# Side-chain swaps in a minibinder against a Hibiscus Pol polyprotein

Target sequence: MKTKFEGIARVKRPTLQALRRDFEILKMKTSETIIEYFARVMSTSNKMRSNGEQMKDVTIVEKILRMLTEKFNYVVVSIEESKDIDALTIDGLQSSLIVHERKFHKL

Starting binder sequence: MLSKRLKRIIKKQAREARKKYGDEGTEAFKESSFQIIQKLYKEDLEARGIDSKEAIKELAKEFKKIFAEAQ

In silico complex, binder last:
């Protein structure tokens, strides 16, 4: 009985540790759409939160910006030079990046 | 006002878009980059209570110059 309680606690902690590793290595893939990239980031971050991680939205935004593919580099630098990153929402960032994708989709 | 660093990045990415997709790529990049950057600048200025109309006009002039130089 005690082993099962301790096993339950250990299973939760290894799960969070694996999720932290997954989050750390996340980066946008070359062929990936913005919707797909954000979905992967939010899936991992939501699982981390469900497992006890205290994760602010700004941490998620910073991760997204850091790991975008190079075609979005002008967006990243624009935000770094002109905006309080704490005011930037995940939805607002996604909407802006999709605008860029749609312009190039027709090509 | 765009920094020298940001202007250099925009020029580089404009040339890359032209190389990959031709003139249509350069126009698509010009349109998307202006739309995104002017939105960011407008939001920042409006959050500070500053009218953005003149700043966006100046940004449009800067974009025209940047893309002429990227030819």
């Amino acid at each position: 009985m005690k082993t099962k309680f301790e096993g339950i606690a250990r299973v939760k902690r290894p799960t969070l540790q694996a999720l932290r590793r997954d989050f750390e290595i996340l980066k946008m893939k070359t062929s990936e759409t913005i919707i797909e990239y954000f979905a992967r980031v939010m899936s991992t971050s939501n699982k981390m939160r469900s497992n006890g991680e205290q994760m602010k939205d700004v941490t998620i935004v910073e991760k997204i910006l850091r790991m975008l593919t190079e075609k979005f580099n002008y967006v990243v630098v624009s935000i770094e030079e002109s905006k309080d990153i704490d005011a930037l929402t995940i939805d607002g960032l996604q909407s802006s990046l999709i605008v860029h994708e749609r312009k190039f989709h027709k090509l | 006002m765009l920094s020298k660093r940001l202007k250099r990045i925009i020029k580089k990415q404009a040339r890359e878009a032209r190389k990959k997709y031709g003139d249509e790529g350069t126009e698509a990049f010009k349109e998307s980059s202006f739309q995104i950057i002017q939105k960011l600048y407008k939001e920042d200025l409006e959050a500070r209570g500053i009218d953005s109309k003149e700043a966006i006009k100046e940004l449009a002039k800067e974009f025209k110059k940047i893309f002429a130089e990227a030819q």

The target is the retrovirus-related Pol polyprotein from transposon TNT 1-94 of Hibiscus trionum, possibly just one domain of it. The mostly helical site offers aromatic and aliphatic side chains (Y74, V75, V77, I79, V99, F104, L107) among polar ones (E80, E81, D84, S96, H100, K103).

The 71-residue binder meets it mainly through helices 1 and 2. Each mutant is compared with its parent sequence, the best design up to that point. All structures here are computed, and every outcome is a prediction from the modelled interface, not a measurement.

## 1. E24->F

The E24->F swap is predicted to hurt binding badly. In helix 2, E24 only grazes target L107. Phenylalanine could in principle suit a leucine neighbour, but the mutant has no reliable placement on the target, and that faint contact does not explain why. The parent sequence stays.

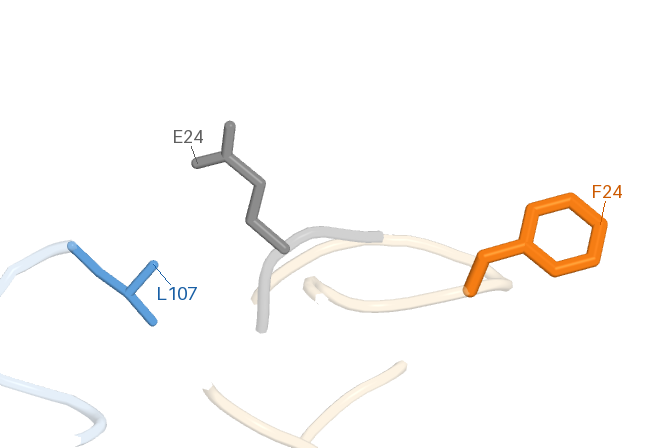
E24->F overlaid on the parent pose near target L107, with the old side chain gray, the new one orange and the target blue. The close-ups each come from a single predicted structure, whose polar contacts are dashed; only those that persist from model to model count as bonds in the text.

## 2. E24->R + S32->E

Relative to the parent sequence, E24->R + S32->E makes the predicted interaction much weaker. S32, in helix 2, hydrogen-bonds to target H100 and lies against H100 and K103. Glutamate may be too long for that space, but with no trustworthy complex and position 24 also changed, the cause is uncertain. Neither swap is kept.

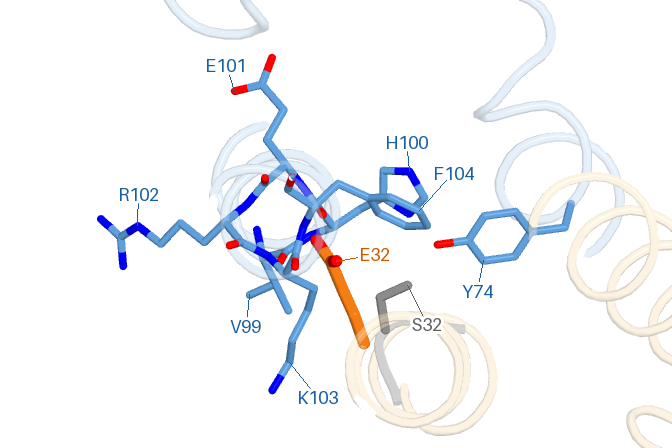
S32->E overlaid on the parent pose, near target H100, K103 and F104.

## 3. S3->V + D44->I

With S3->V + D44->I, binding is expected to be severely compromised. Valine cannot reproduce the side-chain hydrogen bond from loop residue S3 to target E81, while D44 in helix 2 only brushes target S82. The mutant finds no convincing binding mode, and both swaps are dropped.

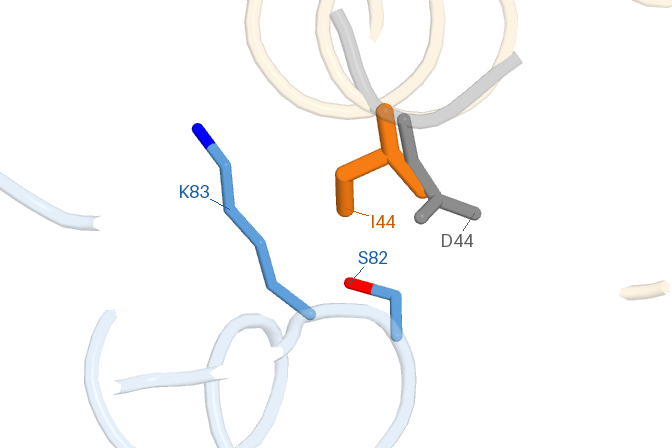
D44->I overlaid on the parent pose, beside target S82 and K83.

## 4. E31->M + D44->K

With E31->M + D44->K in place, the binder is modelled to bind worse. In helix 2, M31 gives up the salt bridge to target K103, and A28 loses target F104. K44 gains contact with target S82 and D84, apparently too little to compensate. The parent sequence stands.

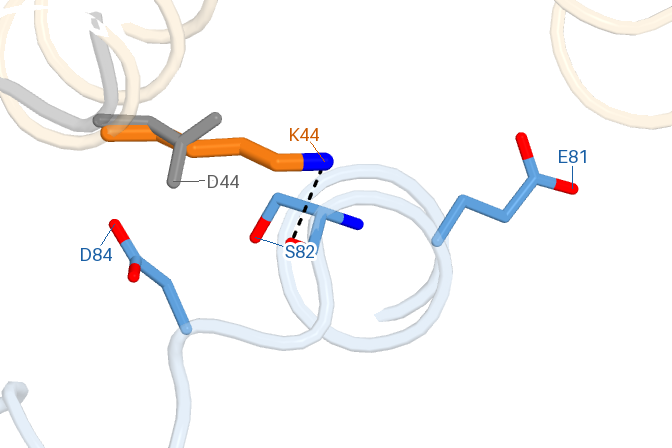
D44->K with target E81, S82 and D84.

## 5. A28->V + I36->V

The A28->V + I36->V pair is predicted to help binding. Both sit in helix 2. V28 keeps target K103 and F104 and reaches L107, which E24 now also contacts. V36 retains target Y74 and V75 and trades S96 for V99.

Better nonpolar fit may outweigh the losses: S32 lets go of target H100, and E31 no longer packs against K103. Neither swap can be credited alone, and both enter the parent sequence.

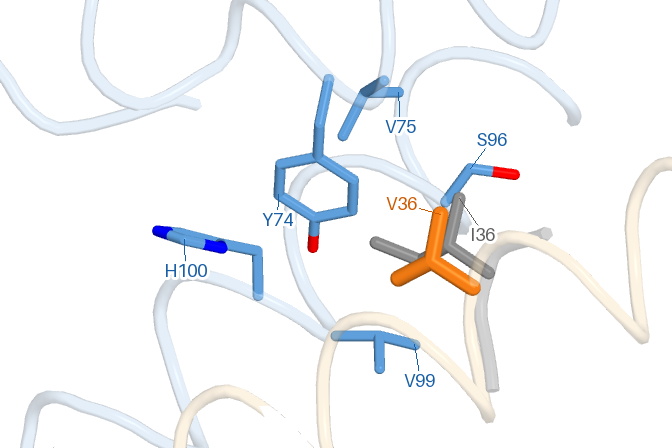
I36->V among target Y74, V75, S96, V99 and H100.

## 6. S32->A

Compared with the parent sequence, S32->A strengthens the computed interaction. S32 has already lost its hydrogen bond and rests only against target K103, whereas alanine touches both K103 and F104. Removing an unpaired hydroxyl from a close-packed spot is a likely benefit. Elsewhere, V36 gains target H100 and K39 hydrogen-bonds to target S96, although A17 leaves F104. A32 is carried forward.

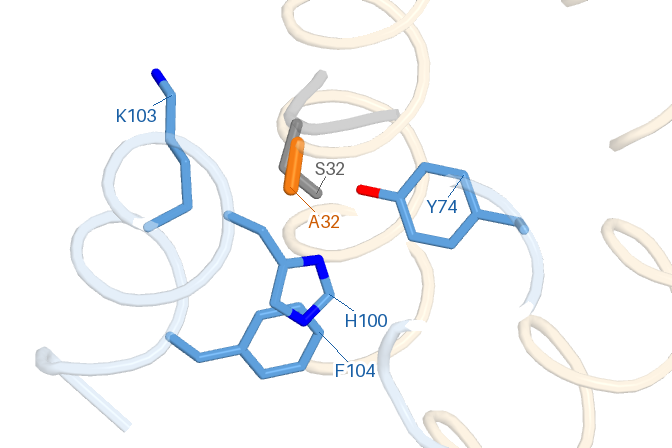
S32->A with target Y74, H100, K103 and F104.

## 7. Q13->K

If Q13->K is made, predicted binding suffers greatly. From helix 1, Q13 hydrogen-bonds to the target backbone at K71 and Y74 and leans on Y74. An amide both donates and accepts hydrogen bonds while lysine only donates, which may explain why no dependable complex emerges. Q13 stays.

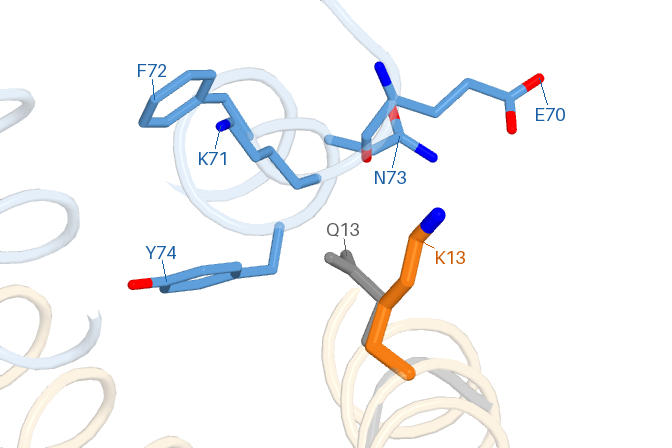
Q13->K overlaid on the parent pose, beside target E70 through Y74.

## 8. L40->K

Carrying L40->K, the binder is expected to bind about as well as before. This helix 2 position keeps target I79 and exchanges contact with K83 for a hydrogen bond to S82. Lysine's long hydrocarbon stem probably stands in for leucine, and other contacts shift in both directions. The swap is not adopted.

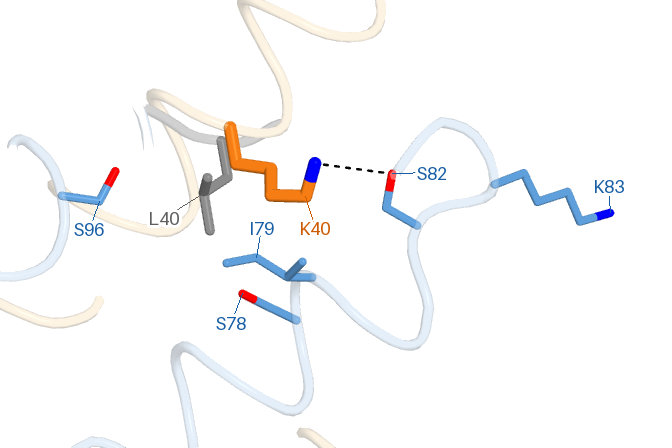
L40->K near target I79, S82 and K83.

## 9. R5->E + L6->Y

The R5->E + L6->Y pair sharply reduces predicted binding. In helix 1, R5 lies against target V77 and forms a salt bridge with E81. E5 holds neither and may be repelled by the acidic patch. Y6 keeps target V77 and S78 but trades Y74 for E81, and I9 also loses Y74. New contacts from L2, S3 and I10 do not appear to make up for this, and the pair is discarded.

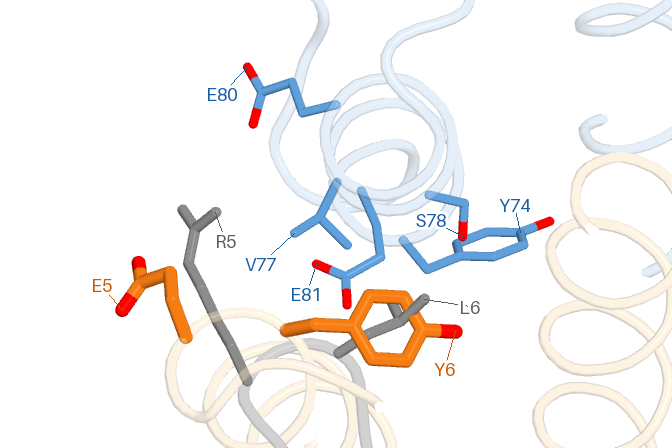
R5->E + L6->Y with target Y74, V77, S78, E80 and E81.

## 10. Q35->L + L40->V

Against the parent sequence, Q35->L + L40->V leaves the modelled interaction about equally strong. In helix 2, L35 settles onto target V99, which glutamine only skims, and V40 preserves leucine's contacts with target I79 and K83. E31 also regains its salt bridge to target K103. The extra contacts bring no clear advantage, so the parent sequence is unchanged.

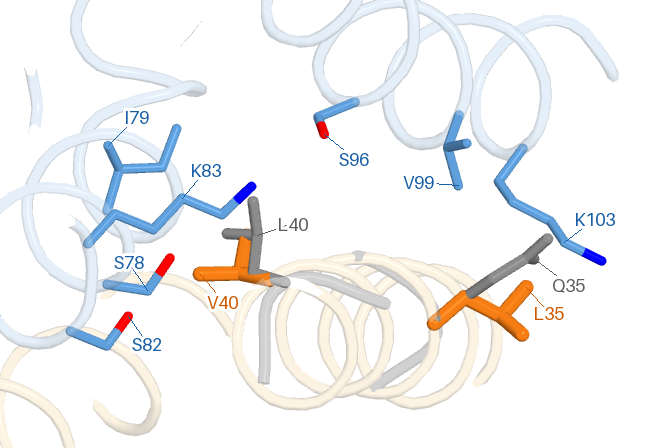
Q35->L + L40->V near target I79, K83, V99 and K103.

## 11. F29->Y + D44->E

With F29->Y + D44->E, binding is predicted to be heavily impaired. F29, in helix 2, nestles among target Y74, H100 and F104, where an added hydroxyl may lack room or a partner. D44 scarcely reaches target S82 and K83. Position 29 is therefore the likelier cause, but the mutant cannot be placed reliably and neither swap is isolated. Both are dropped.

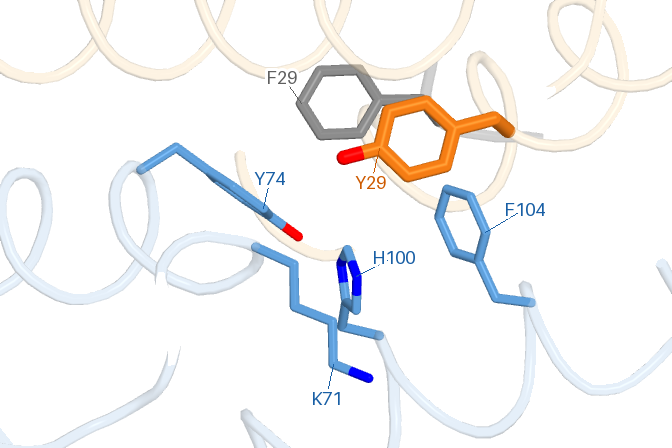
F29->Y overlaid on the parent pose, among target K71, Y74, H100 and F104.

## 12. Q13->M + V36->T

With Q13->M + V36->T in place, the binder is computed to bind far worse. M13 touches target K71 and Y74 but cannot hydrogen-bond to their backbone. T36 gains a hydrogen bond to target Y74 while losing V99 and H100. Either the missing amide or the more polar position 36 could be responsible, and neither swap is retained.

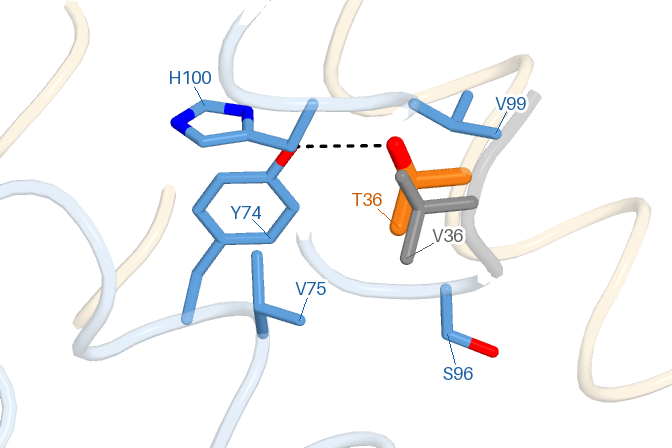
V36->T with target Y74, V75, S96, V99 and H100.

## 13. E31->T + A32->L

The E31->T + A32->L pair is predicted to damage binding severely. T31 loses glutamate's marginal contact with target K103. L32 touches K103 and F104 just as alanine does, yet V28 loses K103, E24 loses L107, and R5 loses its salt bridge to E81. Leucine's bulk may be wedging the surfaces apart. The parent sequence stays.

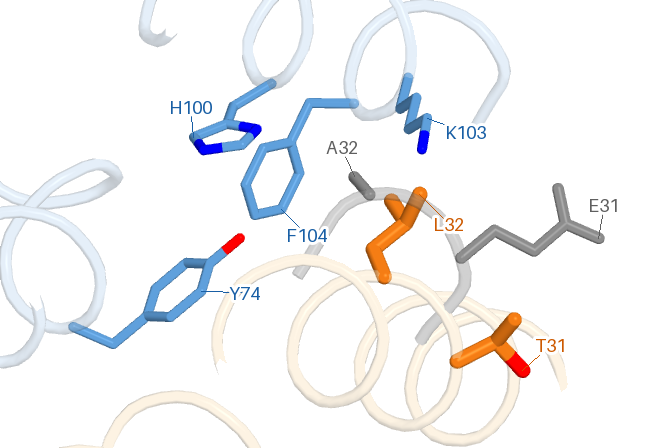
E31->T + A32->L near target Y74, H100, K103 and F104.

## 14. L6->V + D44->M

Relative to the parent sequence, L6->V + D44->M makes the predicted interaction stronger. V6 keeps target V77 and exchanges Y74 and S78 for E81. Where D44 hardly meets the target, M44 lies against D84, A87 and L88.

Methionine plausibly covers nonpolar surface while removing a negative charge near target D84, though its share of the gain cannot be separated from valine's. Among other shifts, I37 gains target S78 and F29 loses H100. Both swaps join the parent sequence.

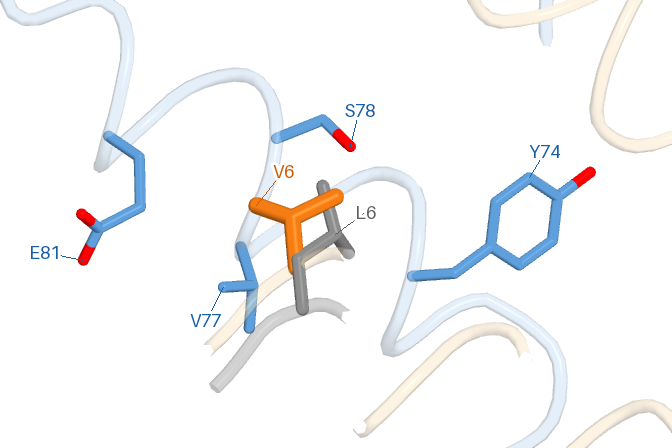
L6->V with target Y74, V77, S78 and E81.

## 15. E24->F

If E24->F is made in this parent sequence, predicted binding is essentially untouched. Both side chains rest against target L107, and binder Y41 gains a hydrogen bond to the backbone of target S78. The same swap is very damaging in mutant 1, so the improved interface may be more tolerant. E24 is retained.

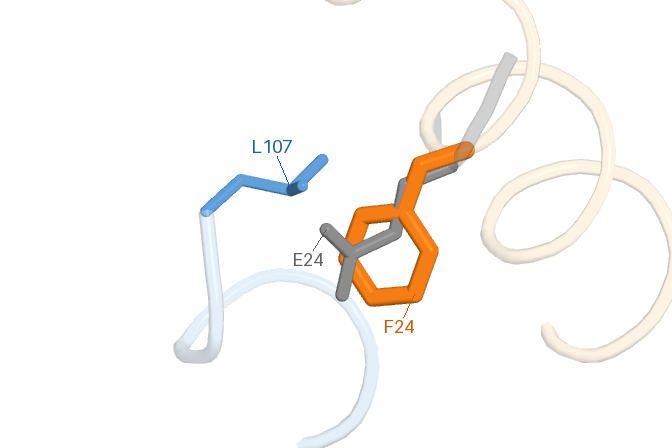
E24->F beside target L107.

## 16. F29->Q + R48->Y

Carrying F29->Q + R48->Y, the binder is expected to bind much worse. Glutamine removes the ring that meets target Y74 and F104. Further along helix 2, R48 touches target A87 and forms a salt bridge with D84, which tyrosine cannot replace. Either loss could explain the lack of a credible bound arrangement, and both swaps are set aside.

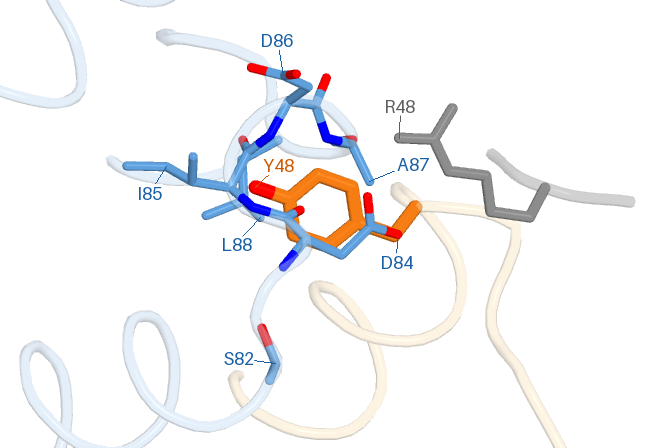
R48->Y overlaid on the parent pose, near target D84, A87 and L88.

## 17. K19->E

The K19->E swap is roughly neutral for predicted binding. Neither residue at this helix 1 position makes lasting contact with the target, which probably explains why reversing the charge matters so little. K19 stays.

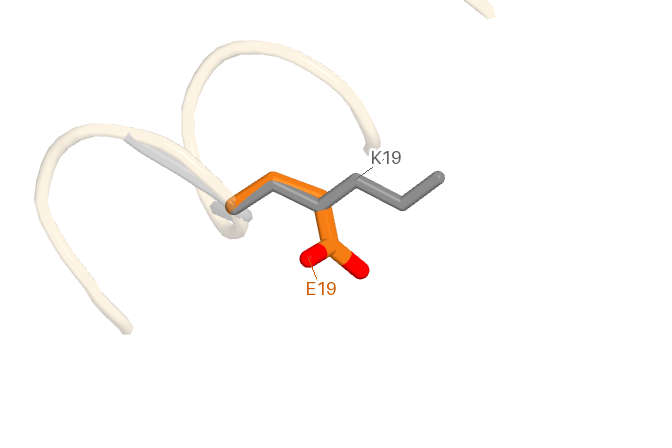
K19->E, with no target residue close enough to draw.

## 18. E31->D + A32->D

Compared with the parent sequence, E31->D + A32->D greatly weakens the modelled interaction. D31 forms a salt bridge with target K103, which E31 only brushes. D32 keeps K103 but trades F104 for H100, and R48 loses target A87. Burying a carboxylate at position 32 may cost more than the salt bridge returns. Neither swap is kept.

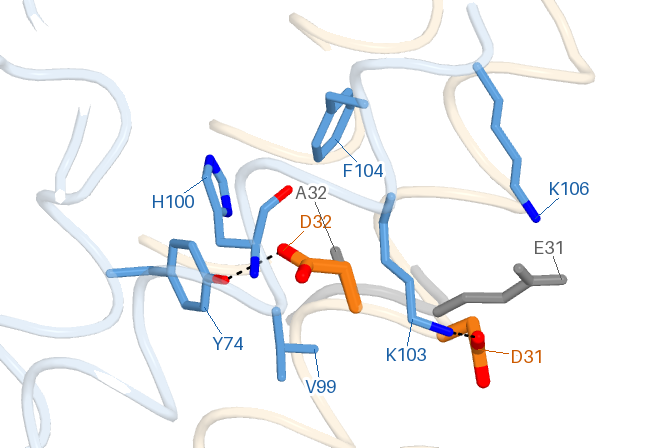
E31->D + A32->D near target H100, K103, F104 and K106.

## The resulting design

The best design is mutant 14, which carries L6->V + A28->V + S32->A + I36->V + D44->M. Its interface is confidently modelled, and it is predicted to bind far better than the starting binder.

Final binder sequence: MLSKRVKRIIKKQAREARKKYGDEGTEVFKEASFQVIQKLYKEMLEARGIDSKEAIKELAKEFKKIFAEAQ

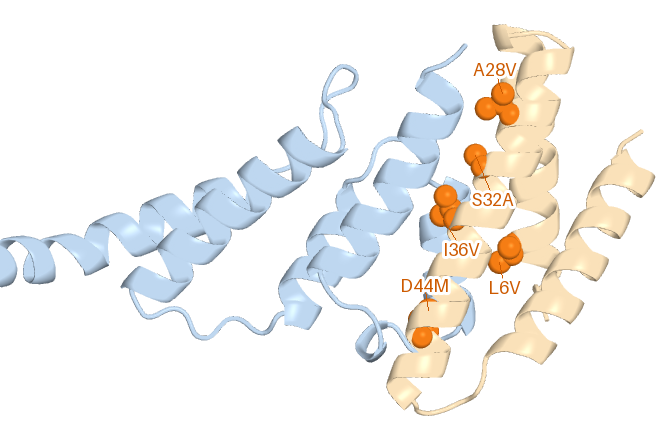
The whole final complex, with the target pale blue, the binder pale orange and the changed side chains as orange spheres.

## What this target wants from a binder

The predictions favor a closely fitted nonpolar face on binder helix 2: valine at 28 against target F104 and L107, phenylalanine at 29 against Y74 and F104, alanine at 32 against K103 and F104, and valine at 36 against Y74, V75 and V99. Methionine at 44 extends that face to target A87 and L88, while valine at 6 in helix 1 meets V77. Only alanine's benefit is isolated by a single swap.

Around this face, the favored design keeps polar anchors: the Q13 amide on the target backbone, R5 paired with target E80 and E81, and R48 with D84. Binder K39 and E43 add hydrogen bonds to target S95 and T89, respectively. Binder positions 19, 35 and 40 tolerate the swaps tried, while tolerance at 24 depends on the surrounding sequence.

The predictions argue against lysine at 13. From paired swaps, and so less certainly, they also argue against bulk or negative charge at 32, added polarity at 29 or 36, and giving up the arginines that face the target's acidic residues.